How does a binder grip a surface where greasy and charged side chains lie side by side? Our target, a bacterial ABM domain-containing protein, poses this problem across a site built from helices, strands and an N-terminal loop. Its leucines, valines and prolines are easily parted from water, but burying the neighbouring arginines and aspartates carries a cost unless they find polar partners.

The target sequence is: MIDALIDEPVTLINAFTVPVDEAERFLHRWKDNARIMARQPGFLQARMYRSLVDDVELRFINVAEWESGKALDAARANPEFRASALRIVDDPDLHVTPRPVVYQVALEVQPGDLL

Our binder is a nanobody, and it starts as: QVQLQESGGGLVQAGGSLRLSCTTSGFILWLFAISWFRQAPGEEREFVGAILIFGDGEDYADSVKGRFTISRDNAKNTFYLQMNSLKTEDTAVYYCAAGFAFGSTKPKEFDYWGQGTQVTVSS

A model of the two together, with the target as the first chain:
Amino acid sequence: MIDALIDEPVTLINAFTVPVDEAERFLHRWKDNARIMARQPGFLQARMYRSLVDDVELRFINVAEWESGKALDAARANPEFRASALRIVDDPDLHVTPRPVVYQVALEVQPGDLL
Amino acid sequence: QVQLQESGGGLVQAGGSLRLSCTTSGFILWLFAISWFRQAPGEEREFVGAILIFGDGEDYADSVKGRFTISRDNAKNTFYLQMNSLKTEDTAVYYCAAGFAFGSTKPKEFDYWGQGTQVTVSS
Repeated sequence: MIDALIDEPVTLINAFTVPVDEAERFLHRWKDNARIMARQPGFLQARMYRSLVDDVELRFINVAEWESGKALDAARANPEFRASALRIVDDPDLHVTPRPVVYQVALEVQPGDLL
Repeated sequence: QVQLQESGGGLVQAGGSLRLSCTTSGFILWLFAISWFRQAPGEEREFVGAILIFGDGEDYADSVKGRFTISRDNAKNTFYLQMNSLKTEDTAVYYCAAGFAFGSTKPKEFDYWGQGTQVTVSS
């Protein structure tokens, strides 16, 4: 059994390549996906970051915090999530390339930390 | 469009080996979990094994542990199933499948399937 199925907190970081003229369509579709995920057990928070410059390969990055890898995996198996994700994957007017990777915190620093 | 295509099936004698390939196209390998399933005549599809993308872990059905190995070649967008020490009970149509959940072994949680490749193990 591997890290995605453990009972420890994980962060899913999904970096996207999105053509400039598809950004609005992508974000509208992603909002539907995000609403579903926000209702799933173990979801903590997510932020979608948009690059301040257009000339970068990974224009959007979604950072989602989950209570556990098991919670994340159960959410990805959810039929409503799968239907929403398939609408993105199968949309002929979207040429989005996602690259999701699952992380754990390796280092955390706060203001004033002595390390 | 996500597409999966199995190849490498055939007739093999018990105790022999066979390597199946699953060529993927139209999607990013990191987005989906890729798993192998099989279906013998008159039976439901059963999980064979998966390579887990969150680490270097692998998961196999008890009936094939130690005999089957899954690997991948990201440069070729291809997953492999190496089957050794084959038994007549391994006779089935073998499928590769793609799904969003990384730990799932349930066929209903996989949204894309190949057409399958027949493996026949003779005694």

Every structure and outcome here is computed by a model, with nothing measured at the bench. Residues are numbered sequentially along each chain, without an antibody numbering scheme. Each trial makes one substitution in the reference, meaning the best binder so far, and is compared with it.

What do you think: does F54A leave the target more firmly bound than the reference does? No, the predicted hold is far weaker. In CDR2, the binder's F54 rests against V102 on a target strand. With alanine there, the model cannot place the nanobody reliably, so we have no new contacts to inspect. A methyl group is probably too small to replace the ring, and the starting design remains our reference.

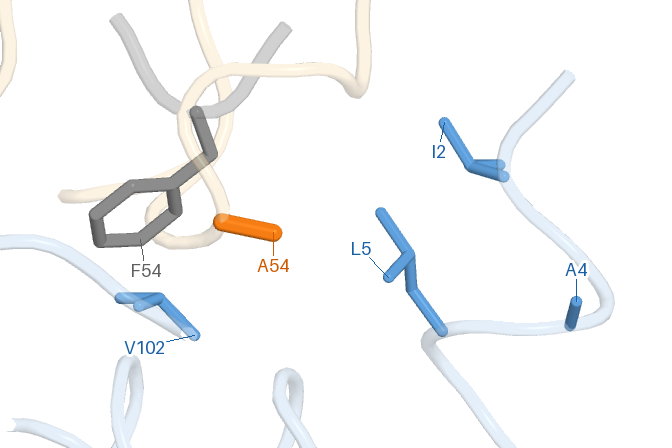
The F54A substitution, with the old side chain in gray, the new one in orange, and target residues I2, A4, L5 and V102 in blue. Throughout, dashed lines are the polar contacts of just the one model drawn; some don't hold up in repeat predictions, and the text doesn't count them.

Suppose we introduce F32Q. Is binding predicted to drop? No, it is predicted to rise sharply. The binder's F32, in CDR1, has no consistent partner, whereas glutamine lies against target R76 and hydrogen bonds to it. An amide oxygen can accept a bond from arginine, which plausibly makes it the better neighbour.

The whole pose also shifts. Binder L29 meets target P98, binder W30 gains contact with target I88 and a hydrogen bond to the backbone of V96, and binder F100 gives up its backbone hydrogen bond to target R76. Some of the benefit may come from this resettling. We carry F32Q forward.

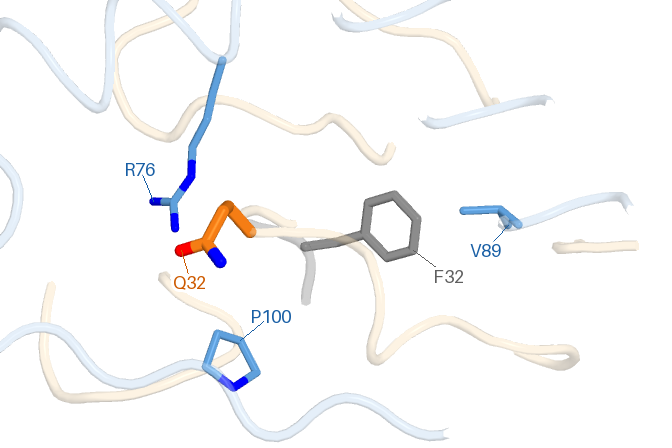
The F32Q substitution, shown with target residues R76, V89 and P100.

What does F102M do to binding strength? Predicted strength increases. In CDR3, the binder's F102 touches I2 and L5 of the target's N-terminal loop. Methionine touches I2 and A4 instead and keeps the backbone hydrogen bond to target D73. Elsewhere, binder D111 settles against target R82, while binder A101 loses touch with D73. A flexible nonpolar chain may follow this loop better than a rigid ring can. F102M joins F32Q in the reference.

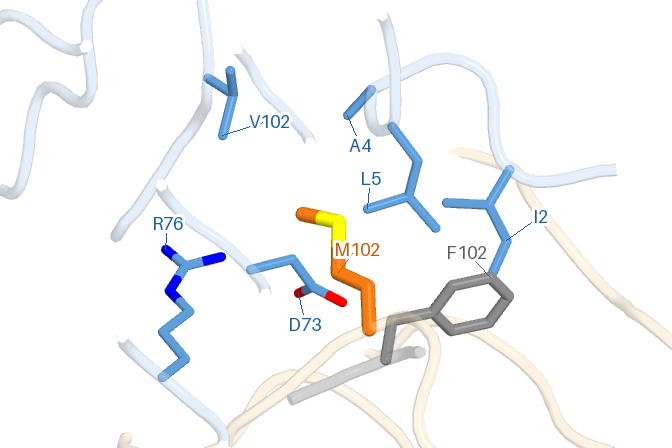
The F102M substitution, with target residues including I2, A4, L5 and D73.

Does E58T leave binding unchanged? Yes, the prediction is about the same. The binder's E58, in CDR2, forms a backbone-to-backbone hydrogen bond with target M1, and threonine forms it too. Since the bond uses no side-chain atoms, it makes sense that either residue serves. The reference keeps its glutamate.

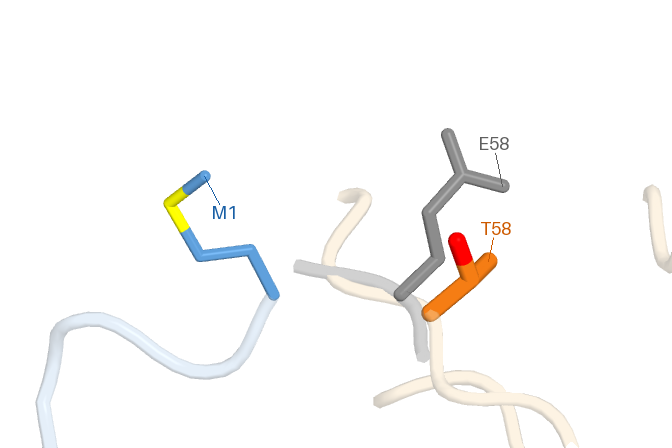
The E58T substitution, shown with target residue M1.

Does A101L improve binding, or is it a liability? It is predicted to be a serious liability. The binder's A101, in CDR3, sits against R76 and A77 on a target helix. Leucine keeps both and reaches target D73 as well, but its neighbours pay: binder F100 loses target R82 and V89, and binder M102 loses target I2. The extra bulk seems to prop the loop away from the surface, so we stay with alanine.

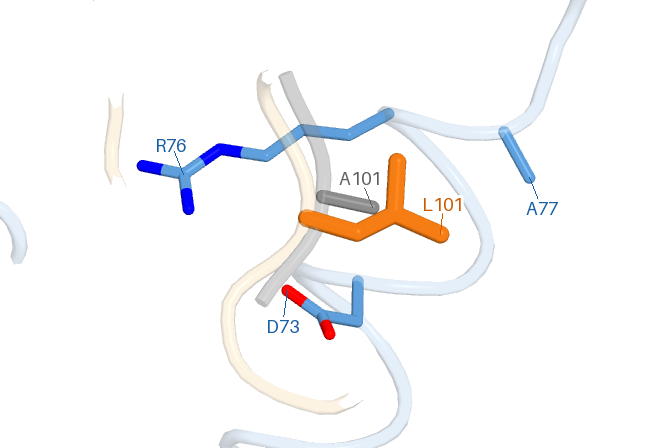
The A101L substitution, shown with target residues D73, R76 and A77.

Is binding diminished in the F100R variant? Yes, predicted binding is greatly diminished. The binder's F100, in CDR3, nestles among target R76, F81, R82, A85, L86 and V89. With arginine, no dependable pose emerges. We can infer that a positive charge is poorly suited to a hydrophobic patch flanked by the target's own arginines, and the substitution is set aside.

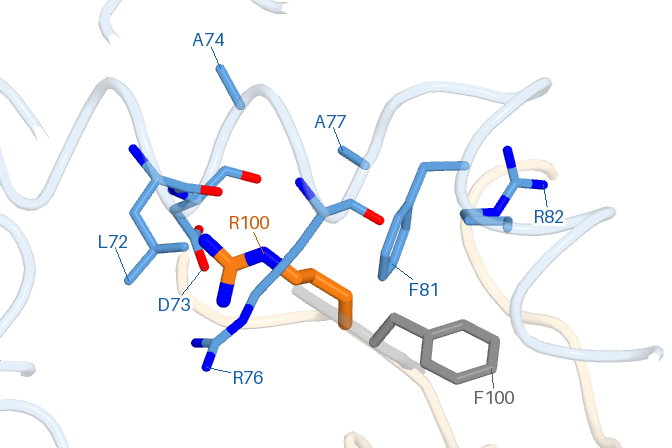
The F100R variant laid onto the reference pose, with target residues including R76, F81 and R82.

Would you expect F100Y to hold the target more firmly than the reference does? The model has it holding far less firmly. Tyrosine retains the ring that lies among target F81, A85, L86 and V89, yet this variant also lacks a trustworthy pose. The added hydroxyl may find neither room nor a hydrogen-bond partner. Together with the arginine result, this suggests a snug, nonpolar seat, and phenylalanine stays.

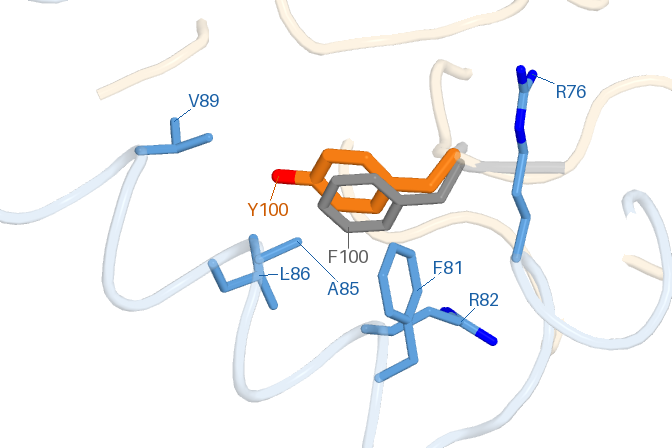
The F100Y substitution, shown with target residues R76, F81, R82, A85, L86 and V89.

Imagine making E109Q. Is binding expected to fall? Yes, the predicted fall is steep. The binder's E109, in CDR3, only grazes target A77 and R82. Glutamine makes fuller contact with A77, and binder D59 picks up target I2, but binder D111 no longer packs against R82. These small changes do not readily explain so large a loss. Perhaps the negative charge matters near R82 even without close contact. We keep the glutamate.

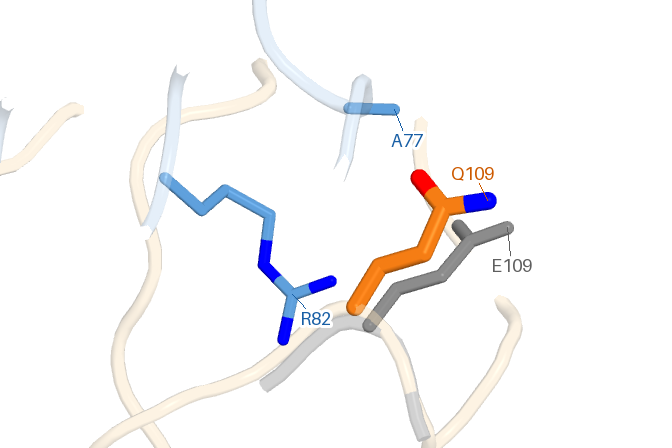
The E109Q substitution, shown with target residues A77 and R82.

How does W30M affect the strength of binding? Computed strength decreases. In CDR1, the binder's W30 spreads across a hydrophobic patch of target F16, I88, V89, V96 and P98. Methionine retains I88, V89 and P98 but misses F16 and V96. Binder F27 and Y112 gain contact with target V89, and binder M102 with target D73, while binder D111 loses its packing against target R82. A slender chain apparently replaces the broad indole only in part, so tryptophan remains.

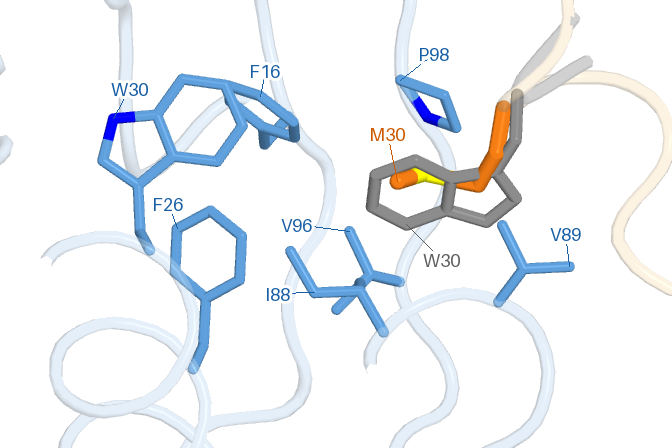
The binder's W30M substitution, with target residues including F16, I88, V89, V96 and P98.

Is binding the same after D111E? No, predicted binding goes down a long way. The binder's D111, in CDR3, lies against target R82 and L86 and forms a salt bridge with R82. Glutamate does all of this too, and binder M102 even gains packing against target D73, so the contacts leave the loss unexplained. The longer chain might have to strain to make the same bridge. The reference retains aspartate.

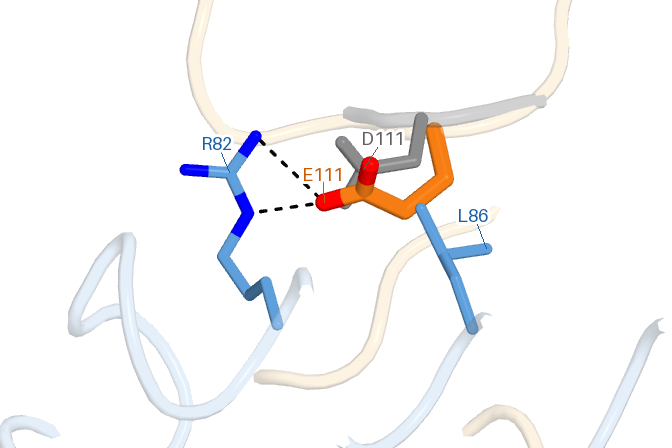
The D111E substitution, shown with target residues R82 and L86.

Is W30G a help or a hindrance to binding? It is a severe hindrance in the prediction. Where the binder's tryptophan covers target F16, I88, V89, V96 and P98, glycine merely brushes P98. Removing the side chain presumably leaves that patch uncovered and may also loosen CDR1. The reference is unchanged.

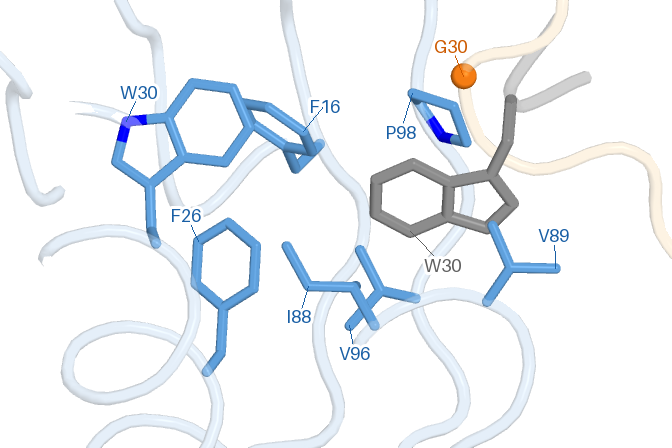
The binder's W30G substitution, with target residues including F16, I88, V89, V96 and P98.

Does the M102D variant bind more weakly? Yes, it is modelled to bind much more weakly. The binder's methionine touches target I2 and A4. Aspartate keeps I2 and the backbone bond to target D73, and trades A4 for target D3, even hydrogen bonding to its backbone. But it also brings a negative charge close to both D3 and D73, and binder D111 loses its packing against target R82. Repulsion probably outweighs the new bond, so methionine stays.

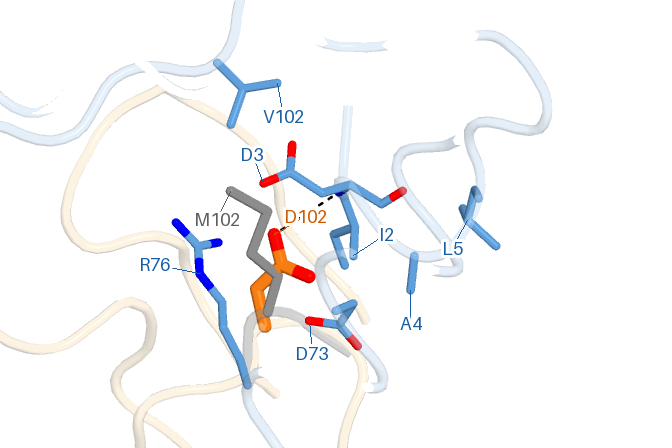
The M102D substitution, with target residues including I2, D3, A4 and D73.

What is your guess for A101D: a firmer grip than the reference has? No, the computed grip is far looser. The binder's alanine fits against target R76 and A77, and you might expect an acid to pair with that arginine. Yet the model finds no convincing arrangement for the complex. As with leucine, space is a likely problem, and nearby target D73 may add repulsion. We keep alanine.

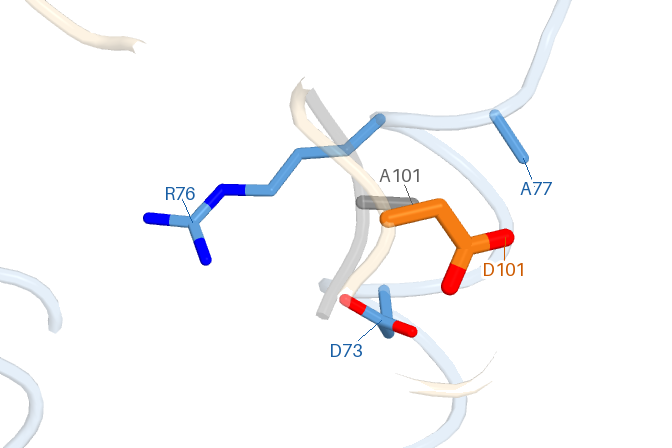
The A101D variant laid onto the reference pose, with target residues D73, R76 and A77.

If we introduce W30I, is binding predicted to drop? Yes, and by a wide margin. Isoleucine holds on to target V89 and P98 but loses the tryptophan's contacts with F16, I88 and V96, and binder L29 slips off P98. Being hydrophobic is evidently not enough here. Reach seems to matter, which would explain why methionine suffers less than isoleucine or glycine. Tryptophan keeps its place.

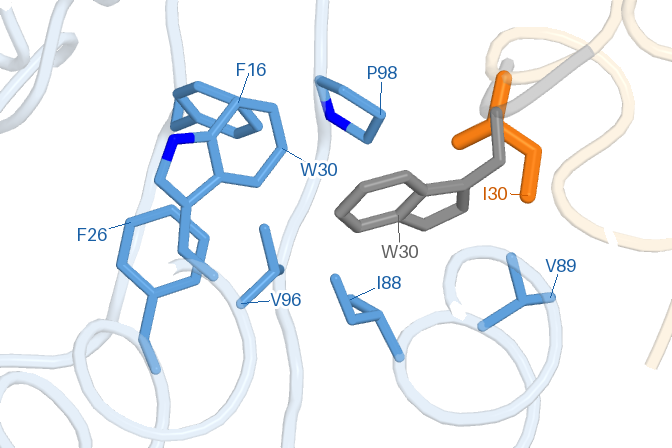
The binder's W30I substitution, with target residues including F16, I88, V89, V96 and P98.

What effect does S104F have on binding strength? Predicted strength decreases greatly. The binder's S104, in CDR3, makes only glancing contact with target A77, and the phenylalanine variant cannot be placed with any certainty. Contacts tell us little here, though a large ring might crowd the interface or disturb the loop's shape. Serine is retained.

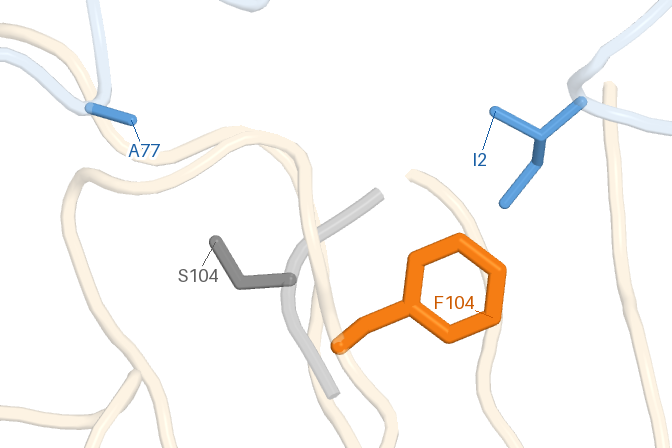
The S104F substitution, shown with target residues I2 and A77.

Does F54Y leave binding where it is? No, predicted binding goes up. In the current reference, the binder's F54 touches target P100. Tyrosine extends that contact along the target strand to R99 and V101, and binder Q32 gains a hydrogen bond to the backbone of P100. Unlike alanine, tyrosine preserves the ring, and it appears to seat that ring more fully on the strand. We carry F54Y forward.

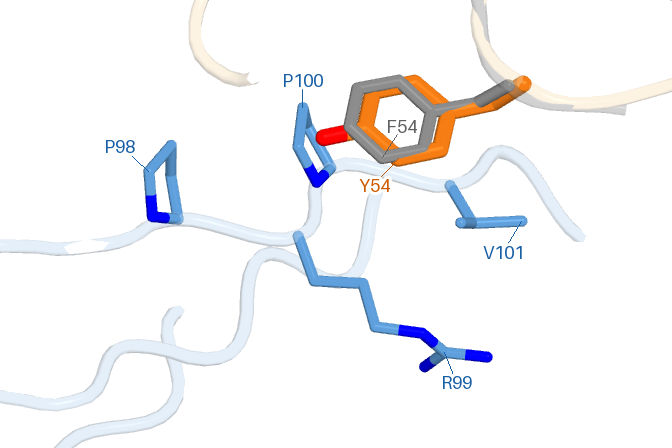
The F54Y substitution, shown with target residues P98, R99, P100 and V101.

The best design of the series therefore combines F32Q, F102M and F54Y. It is predicted to bind far better than the starting design, and its interface is modelled with confidence.

Its sequence is: QVQLQESGGGLVQAGGSLRLSCTTSGFILWLQAISWFRQAPGEEREFVGAILIYGDGEDYADSVKGRFTISRDNAKNTFYLQMNSLKTEDTAVYYCAAGFAMGSTKPKEFDYWGQGTQVTVSS

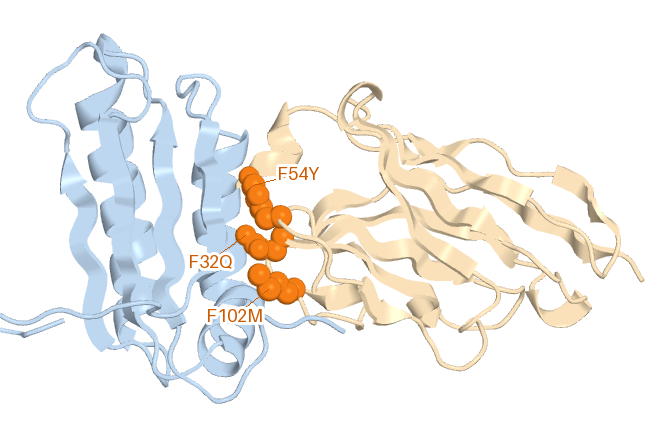
The whole final complex, with the target in pale blue, the binder in pale orange, and the side chains that differ from the start as orange spheres.

So what does this target want from a binder? The predictions favor aromatic anchors, each matched to its own patch. Binder W30 spans target F16, I88, V89, V96 and P98, where every smaller replacement tried does worse. Binder F100 sits among target F81, R82, A85, L86 and V89, and binder Y54 lies along the target strand from R99 to V101. The hydroxyl that is welcome at binder position 54 is costly at 100.

Around these anchors, the predictions favor glutamine at binder position 32, beside target R76, and flexible, nonpolar methionine at 102, against the target's N-terminal loop. They also favor keeping the binder's acids near target R82, with aspartate at 111 for the salt bridge and glutamate at 109. Binder Y112 hydrogen bonds to target D90, and binder G103 and K108 make backbone bonds to target D73 and R82, though these positions are untested. Binder position 58 bonds through its backbone and accepts threonine as readily as glutamate.

The predictions argue against bulk at binder positions 101 and 104, positive charge at 100, and negative charge at 101 or 102, near the target's own aspartates. They also advise caution with substitutions that look conservative, since one extra methylene at binder position 111 is enough to cut predicted binding sharply.